Mutating a minibinder against the lipopolysaccharide export protein LptA

A lone tyrosine, flanked by aspartates, stands out in the stretch of the target considered here. The target is LptA from Burkholderiales, a protein of the system that carries lipopolysaccharide to the outer membrane, and the design is a 75-residue minibinder.

Target sequence: MTTQRSSSCAAWLLTAAMACMTLPTLAQTSQPSTQSNAAAPAGSSEQPAAEPDTLILSDTLDYDDIKKESIFTGNVIMTRGLMTLHADKLIMREDAEGFQHGTATVEQGKLVHIRQENPEEFEVIEAQGLRGEYNGKTEDLEMIGKAVITRYICGKPFDNIRGERVIYKQKTDTYQAFGGPNSAAAGGRVRSLAKPRASADKAAAECKQKSQ

Starting binder sequence: GKATKRIRLRDEDGEFEFNVELPSDDGDGYFALSLEMFQRLRELFKRFKEEFADEPPDEEAKEAFERLVERLLSQ

A model of the two together, with the target as the first chain:
């Protein structure tokens, strides 16, 4: 029986980061203008959802032309739409098949933080861990080491998943979590707390009523 | 405002380091990386490497290149 999961916020976090940084090879596919419709706006003016621009703050940028990697180091803040990532280092690379991958890491004693806001759902997803990994081929987001993902509705926690590794599988809107010596849960275990869907829906409805 | 940021280019021939001034809203510069800007930056790096393949750039050449990169990343 499939649990009722809000999947929208976690799905945006890594896709947004990867798509913007690594699309230098997709420029050749953007030749739509040869036969522009004259003034029929309905069909041909329909645009795919444009990916928001990625903005990255850092102290240095290293581009390695051998590995095809862009490395951002020092007080890294990445913003894409309503997604924000904080890390000490962010590596973006394109694999041989053209898929984009990302790795975010921090210095000792710190955590990678990812925050995605979805205000139309009154929802915030926060993820943290010692390392974040994005696989552009599978579209999986993985937090590794002291991993915690929390879903908030109207400022209150509704889902909380703790482990050594927590993977969000965007294509199926599911989670996997694993224990281990660097788990955020006691005893190297996995700990999952999720409130009923009806509670989350009620909280969101109450939040919407108050914002009016 | 503007912030000075460091860019390093590493390839099989070595490493070059450049300092550029970028727009800043809160005192930190941005690397705004659209696909088009990234491709243009790579082309500039390629031309710079070809221009100085036989001998390293002097300070004037390096500063001129830095201003080209600043213009690209600002527009």
């Amino acid at each position: 029986m499939t649990t009722q999961r809000s999947s929208s916020c976690a799905a945006w976090l890594l896709t947004a980061a990867m798509a913007c940084m690594t699309l230098p090879t997709l420029a050749q596919t953007s030749q739509p203008s040869t036969q522009s419709n004259a003034a029929a706006p309905a069909g041909s003016s329909e645009q795919p959802a444009a990916e928001p621009d990625t903005l990255i703050l850092s102290d240095t940028l290293d581009y390695d032309d051998i590995k095809k990697e862009s490395i951002f180091t020092g007080n890294v803040i990445m913003t894409r739409g309503l997604m924000t990532l904080h890390a000490d280092k962010l590596i973006m690379r394109e694999d041989a098949e053209g898929f984009q991958h990302g790795t975010a890491t921090v210095e000792q004693g710190k955590l990678v933080h990812i925050r995605q806001e979805n205000p139309e759902e009154f929802e915030v997803i926060e993820a943290q861990g010692l390392r974040g990994e994005y696989n552009g081929k599978t579209e999986d987001l993985e937090m590794i080491g002291k991993a915690v993902i929390t879903r908030y509705i109207c400022g209150k926690p509704f889902d909380n998943i703790r482990g050594e590794r927590v993977i969000y599988k965007q294509k199926t809107d599911t989670y996997q979590a694993f224990g281990g010596p660097n788990s955020a849960a006691a005893g190297g275990r996995v700990r999952s707390l999720a409130k009923p869907r009806a509670s989350a829906d009620k909280a969101a409805a109450e939040c919407k009523q108050k914002s009016q | 405002g503007k912030a000075t940021k460091r860019i390093r280019l590493r390839d099989e021939d070595g490493e070059f380091e450049f300092n550029v001034e970028l727009p800043s809203d809160d005192g930190d510069g941005y690397f705004a990386l659209s696909l088009e800007m990234f491709q243009r930056l790579r082309e500039l790096f390629k031309r710079f490497k070809e221009e100085f393949a036989d001998e390293p750039p002097d300070e004037e050449a390096k500063e001129a290149f830095e201003r080209l990169v600043e213009r690209l990343l600002s527009q």

Every structure here is predicted, and every verdict on binding is computed from those structures rather than measured. Each variant is made from the best design so far, called the incumbent, and compared with it. All mutations are in the binder.

1. The first variant combines F31Y, in the binder's third strand, with L35F, in its first helix. The starting design cannot be placed reliably on the target, so neither old residue has contacts to assign. Once these mutations are introduced, the binder is predicted to be neither tighter nor weaker. Its placement remains uncertain, so little can be learned about the added hydroxyl or the new ring, and the starting design stays the incumbent.

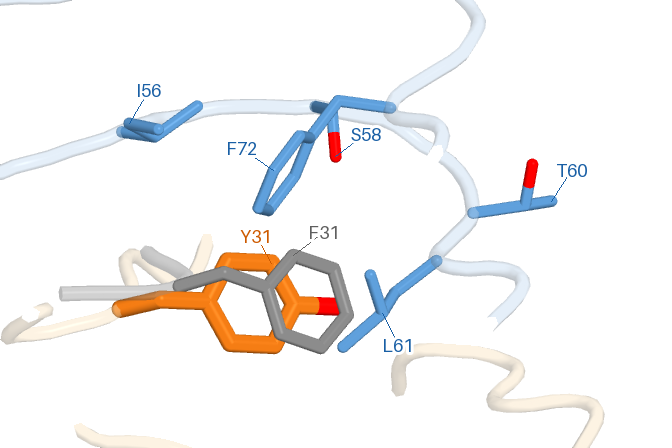
F31Y near target Ile56, Ser58, Thr60, Leu61 and Phe72, with the old binder overlaid on the new pose, the old side chain gray, the new one orange and target residues blue. These views use one predicted model apiece and draw its polar contacts as dashes; some don't hold up in repeat predictions, and the text doesn't count them.

2. L9F, in the first strand, is paired with L35D, again with no dependable contacts for either leucine. Our model estimates that the pair boosts binding, and this variant becomes the incumbent. The binder now has a credible position, with Phe9 against target Tyr63, while Asp35 has no consistent partner. Contact between the two aromatic rings is a plausible source of the gain, but neither mutation is tested alone.

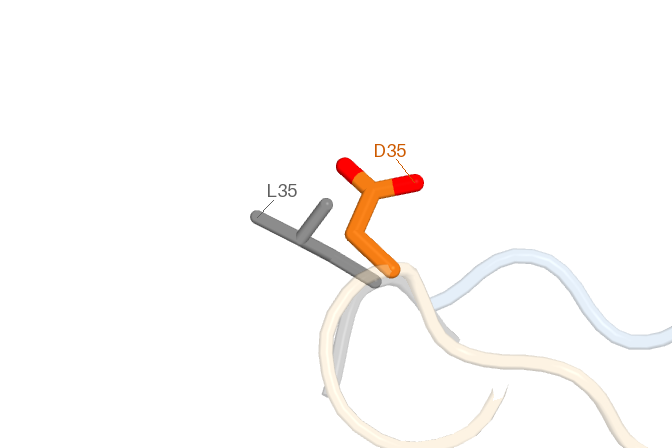
L35D with the old binder overlaid, and no target residue near enough to draw.

3. F52Y adds a hydroxyl to a first-helix phenylalanine that makes no regular contact with the target. The model output indicates essentially unaltered binding. The binder moves, but Tyr52 also stays off the interface, which probably explains the indifference. The mutation is not kept.

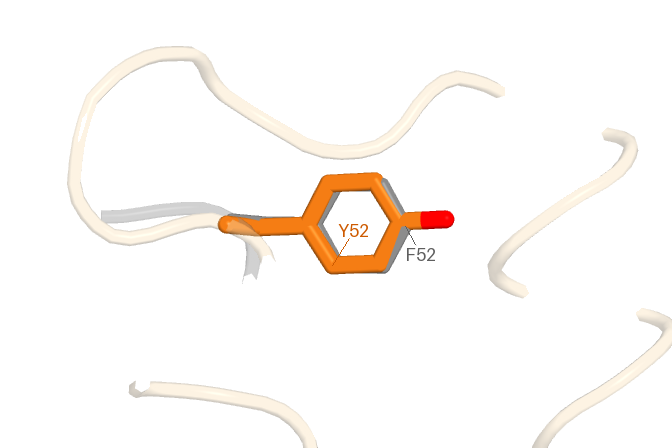
F52Y with the old binder overlaid, and no target residue within drawing range.

4. Q39N shortens a first-helix side chain that has no lasting partner, and L68T replaces a second-helix leucine resting on target Trp12. Should both be adopted, the target is expected to be held about as tightly. The binder repositions and neither new residue keeps a contact, suggesting that the hydrophobic contact with Trp12 contributes little. The incumbent stands.

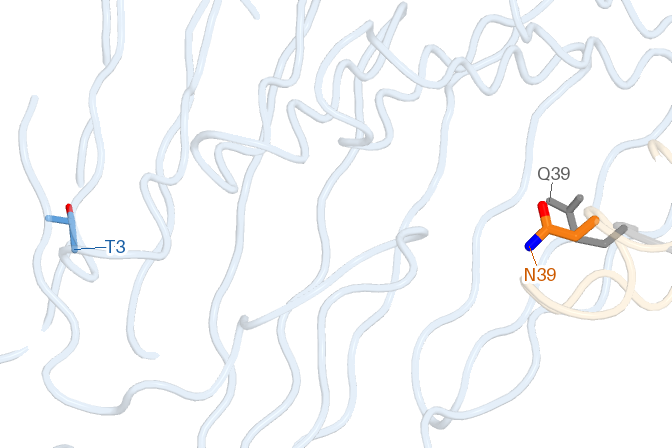
Q39N, shown with target Thr3.

5. E12I and Y30L alter two binder loops, where Glu12 grazes target Ile66 and Tyr30 lies against target Leu57. With both introduced, predicted binding is neither stronger nor weaker. Ile12 still only brushes Ile66, Leu30 meets target Asn75 in a rearranged complex, and binder Arg6 gains a salt bridge to target Asp62. These exchanges bring no evident net benefit, and the pair is set aside.

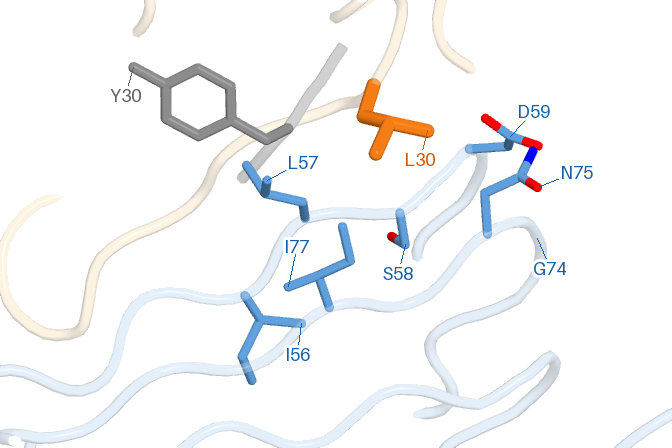
Y30L among target residues including Leu57, Ser58, Asp59 and Asn75.

6. I7F enlarges a first-strand residue that makes slight contact with target Leu61. The model estimates that binding hardly changes. Phe7 does settle against Leu61, but the binder moves and its Phe31 loses contact with that same leucine. One hydrophobic contact seems simply to replace another, so Ile7 is retained.

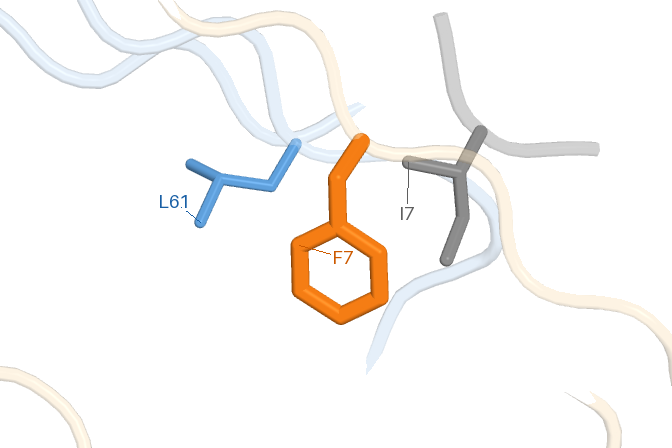
I7F beside target Leu61.

7. Y30L is now tried alone, removing the loop tyrosine that leans on target Leu57. The output points to much the same binding as the incumbent's. In an adjusted pose, Leu30 only skims Leu57. Together with variant 5, this suggests that the ring's contact is dispensable, although there is no gain from removing it and Tyr30 stays.

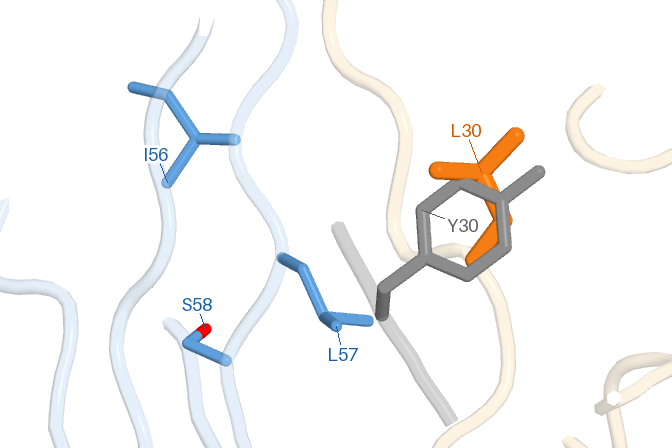
Y30L with target Ile56, Leu57 and Ser58.

8. R47A strips a long, positively charged side chain from the first helix, where it has no persistent target contact. If it is adopted, the predicted hold on the target is about equal. Ala47 has no partner either, though the binder moves. A positive charge probably does little for this acidic site unless it reaches a carboxylate. The incumbent is unchanged.

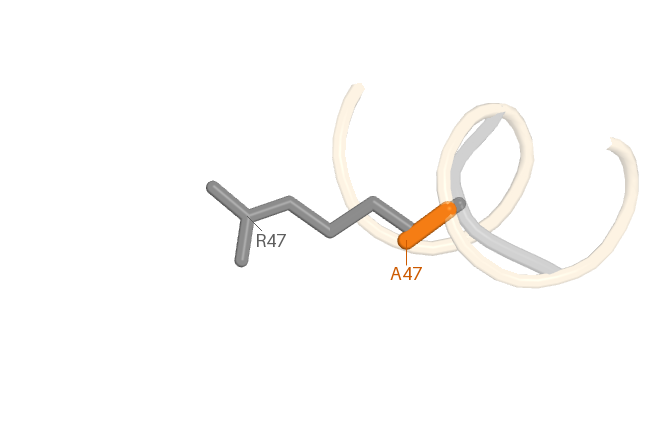
R47A with the old binder overlaid, and no target residue close enough to show.

9. R6T changes a first-strand arginine that rests on target Thr60 and shares a backbone hydrogen bond with target Leu61. Once it is introduced, the modelled binder is no tighter and no weaker. Thr6 keeps both interactions as the pose adjusts, and adds a backbone bond to target Asp59. Threonine suits β-strands, and main-chain pairing needs no particular side chain, which may explain the tolerance. Arg6 remains.

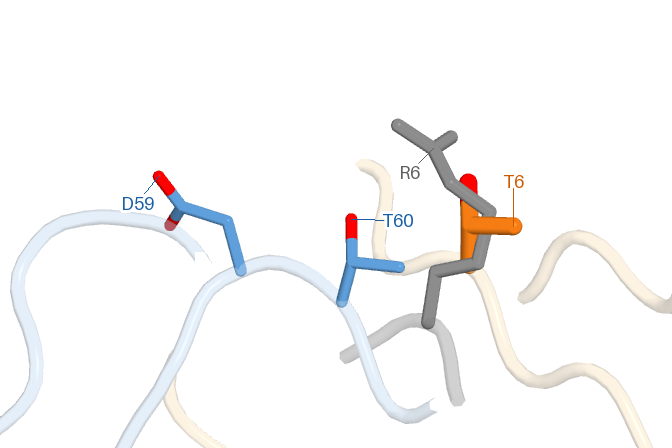
R6T next to target Asp59 and Thr60.

10. K49L replaces a first-helix lysine, which has no stable contact with the target, with a hydrophobic residue. Our model estimates stronger binding, and the variant becomes the incumbent. Leu49 does not engage the target either, but the binder resettles: its Arg6 forms a salt bridge with target Asp62, its Phe9 reaches target Asp65, and its Glu12 comes near that same negative charge. The effect appears indirect, perhaps through the helix's own packing. The Arg6 bridge is unlikely to be the whole explanation, since it also appears in variant 5 without a gain.

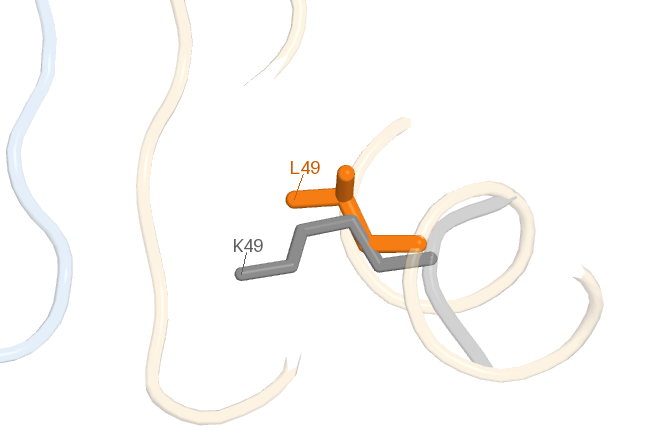
K49L with the old binder overlaid, and no target residue in range to draw.

11. L33V shortens a third-strand leucine that hydrogen-bonds through its backbone to target Ile56 and lies against target Phe72. The computed result is roughly unaltered binding. Val33 preserves both interactions, and a change in pose brings binder Arg47 onto target Trp12. A smaller, β-branched hydrophobic residue apparently serves as well here, but it is not carried forward.

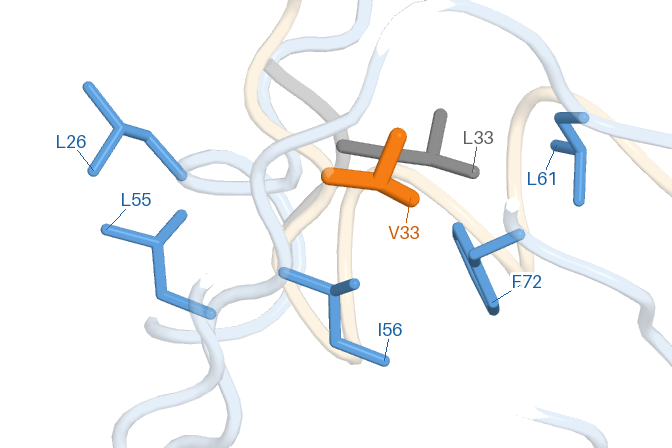
L33V with target residues including Leu55, Ile56, Leu61 and Phe72.

12. L33I puts an isomer in place of the same leucine, the partner of target Ile56 and Phe72. Should it be adopted, the target is predicted to be held equally well. Ile33 keeps the backbone bond, but the binder moves, the Phe72 contact lapses, and binder Arg6 loses its bridge to target Asp62. Neither lost interaction therefore seems essential. Leu33 stays.

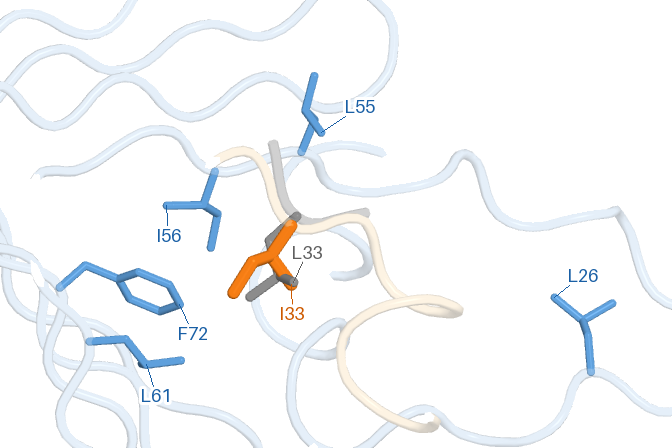
L33I with target residues including Leu26, Leu55, Ile56 and Phe72.

13. I7L accompanies L33A. Binder Ile7 touches target Leu61 lightly, while Leu33 has its backbone bond to target Ile56 and its contact with Phe72. Once both mutations are made, the binder is predicted to be weaker, and the variant is rejected. Leu7 still just reaches Leu61, but in the displaced binder Ala33 loses both interactions and merely brushes target Asp53, Thr54 and Leu55. Alanine may be too small, and too poor a strand former, to maintain the pairing that valine and isoleucine preserve. A contribution from I7L cannot be excluded.

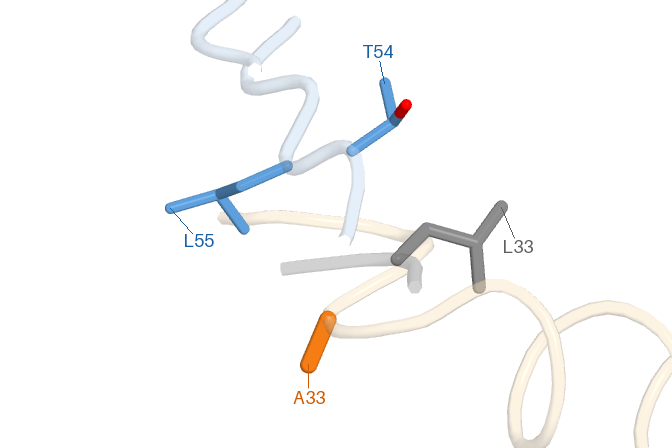
L33A near target Thr54 and Leu55, with the old binder overlaid.

14. R42K alters a first-helix arginine that lies on target Tyr63, forms a salt bridge with target Asp65 and sits near the like charge of target Lys68. The model estimates no real change in binding. Lys42 keeps the Tyr63 contact but has neither charge interaction, and binder Asp35 comes against target Asp53. Losing an attraction and a repulsion together may roughly balance out. Arg42 is retained.

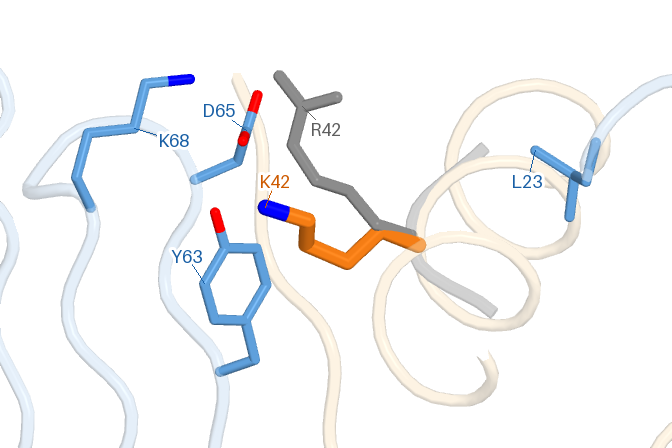
R42K with target Leu23, Tyr63, Asp65 and Lys68.

15. E60D shortens an acidic residue of the second helix that has no regular target partner. The output again describes about the same binding. Although the binder moves, Asp60 also forms no lasting contact, so a neutral result is unsurprising for a change that conserves charge. The incumbent holds.

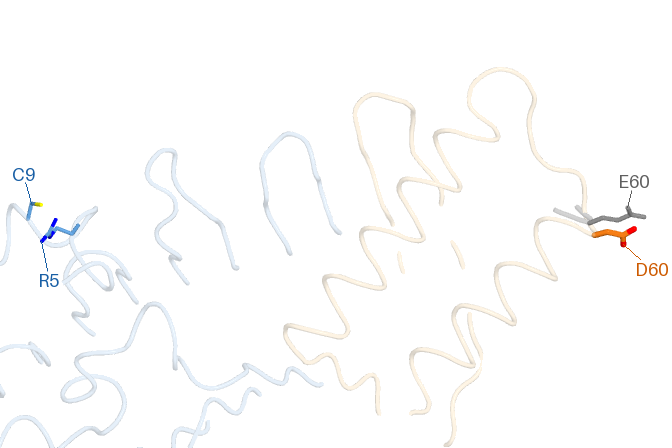
E60D, shown with target Arg5 and Cys9.

16. R8E is combined with F52Y. Binder Arg8, in the first strand, makes backbone hydrogen bonds to target Leu61 and Tyr63, and both touches and forms a salt bridge with target Asp62; Phe52 is off the interface. If both are adopted, the expected grip on the target is about the same. Glu8 keeps the backbone bonds and the contact with Asp62, now as a like charge, and Tyr52 has no partner. The binder also moves so that its Lys46 meets target Asp65, which may offset the repulsion. Main-chain pairing seems to matter more than charge at position 8, and neither mutation is kept.

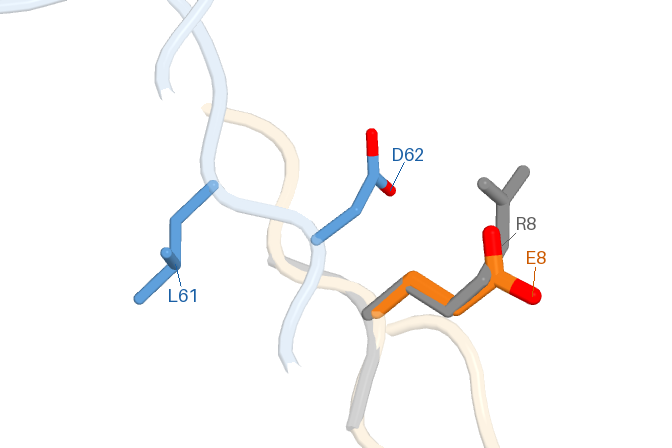
R8E beside target Leu61 and Asp62, with the old binder overlaid.

17. F31L replaces the third-strand phenylalanine that rests against target Leu61. Once it is introduced, the binder is predicted to be far tighter, and it becomes the incumbent. Leu31 keeps the Leu61 contact, adds one with target Thr60 and forms a backbone hydrogen bond to target Ser58, while binder Leu33 leaves target Phe72 as the complex rearranges. A smaller, nonaromatic side chain probably lets this strand approach closely enough to extend its pairing. That would fit the lack of gain with tyrosine in variant 1, although that variant has a different background and a second mutation.

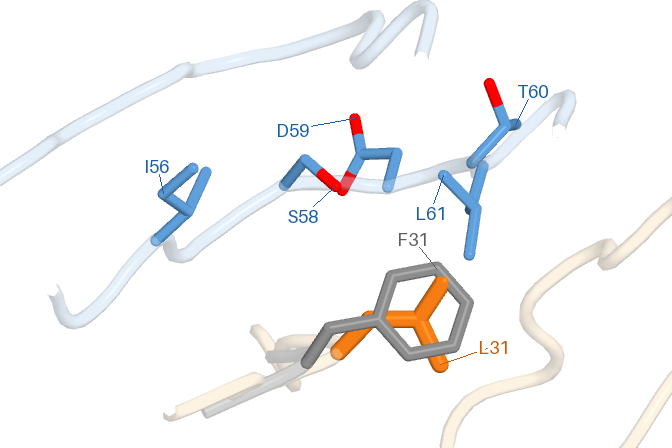
F31L with target Ile56, Ser58, Asp59, Thr60 and Leu61.

The best design overall is variant 17, which carries L9F, F31L, L35D and K49L. Its interface is confidently modelled, and its predicted binding is far better than that of the starting design.

Final binder sequence: GKATKRIRFRDEDGEFEFNVELPSDDGDGYLALSDEMFQRLRELFKRFLEEFADEPPDEEAKEAFERLVERLLSQ

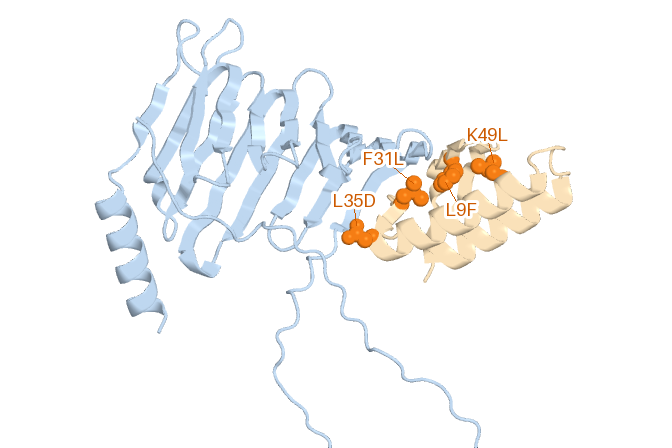
The whole final complex, with the target pale blue, the binder pale orange and side chains that differ from the start as orange spheres.

Against this target, the predictions favor backbone pairing along the stretch from Thr54 to Asp65. Binder Arg6, Arg8 and Arg10 bond through their main chains to target Leu61, Tyr63 and Asp65, while binder Leu31, Leu33 and Asp35 do so with target Ser58, Ile56 and Thr54. Hydrophobic side chains accompany this pairing. Leucine is much preferred to phenylalanine at binder position 31, and leucine, valine or isoleucine suits position 33. Binder Phe9 and Phe38 lie against target Tyr63, with Phe38 also reaching Leu61, though the individual value of these rings is untested.

Basic residues complement the target's aspartates in the final model, with binder Lys5 bridging to Asp59, Arg6 to Asp62, Arg10 to Asp64, and Arg42 and Lys46 to Asp65. The bridges that are disrupted in the variants prove individually expendable, and the model tolerates binder Glu12 and Asp35 near like charges. Away from the interface, it prefers leucine to lysine at position 49. The predictions argue against an aromatic ring at position 31 and, less certainly, against alanine at position 33, and they give little reason to pursue contacts with target Trp12 or Phe72.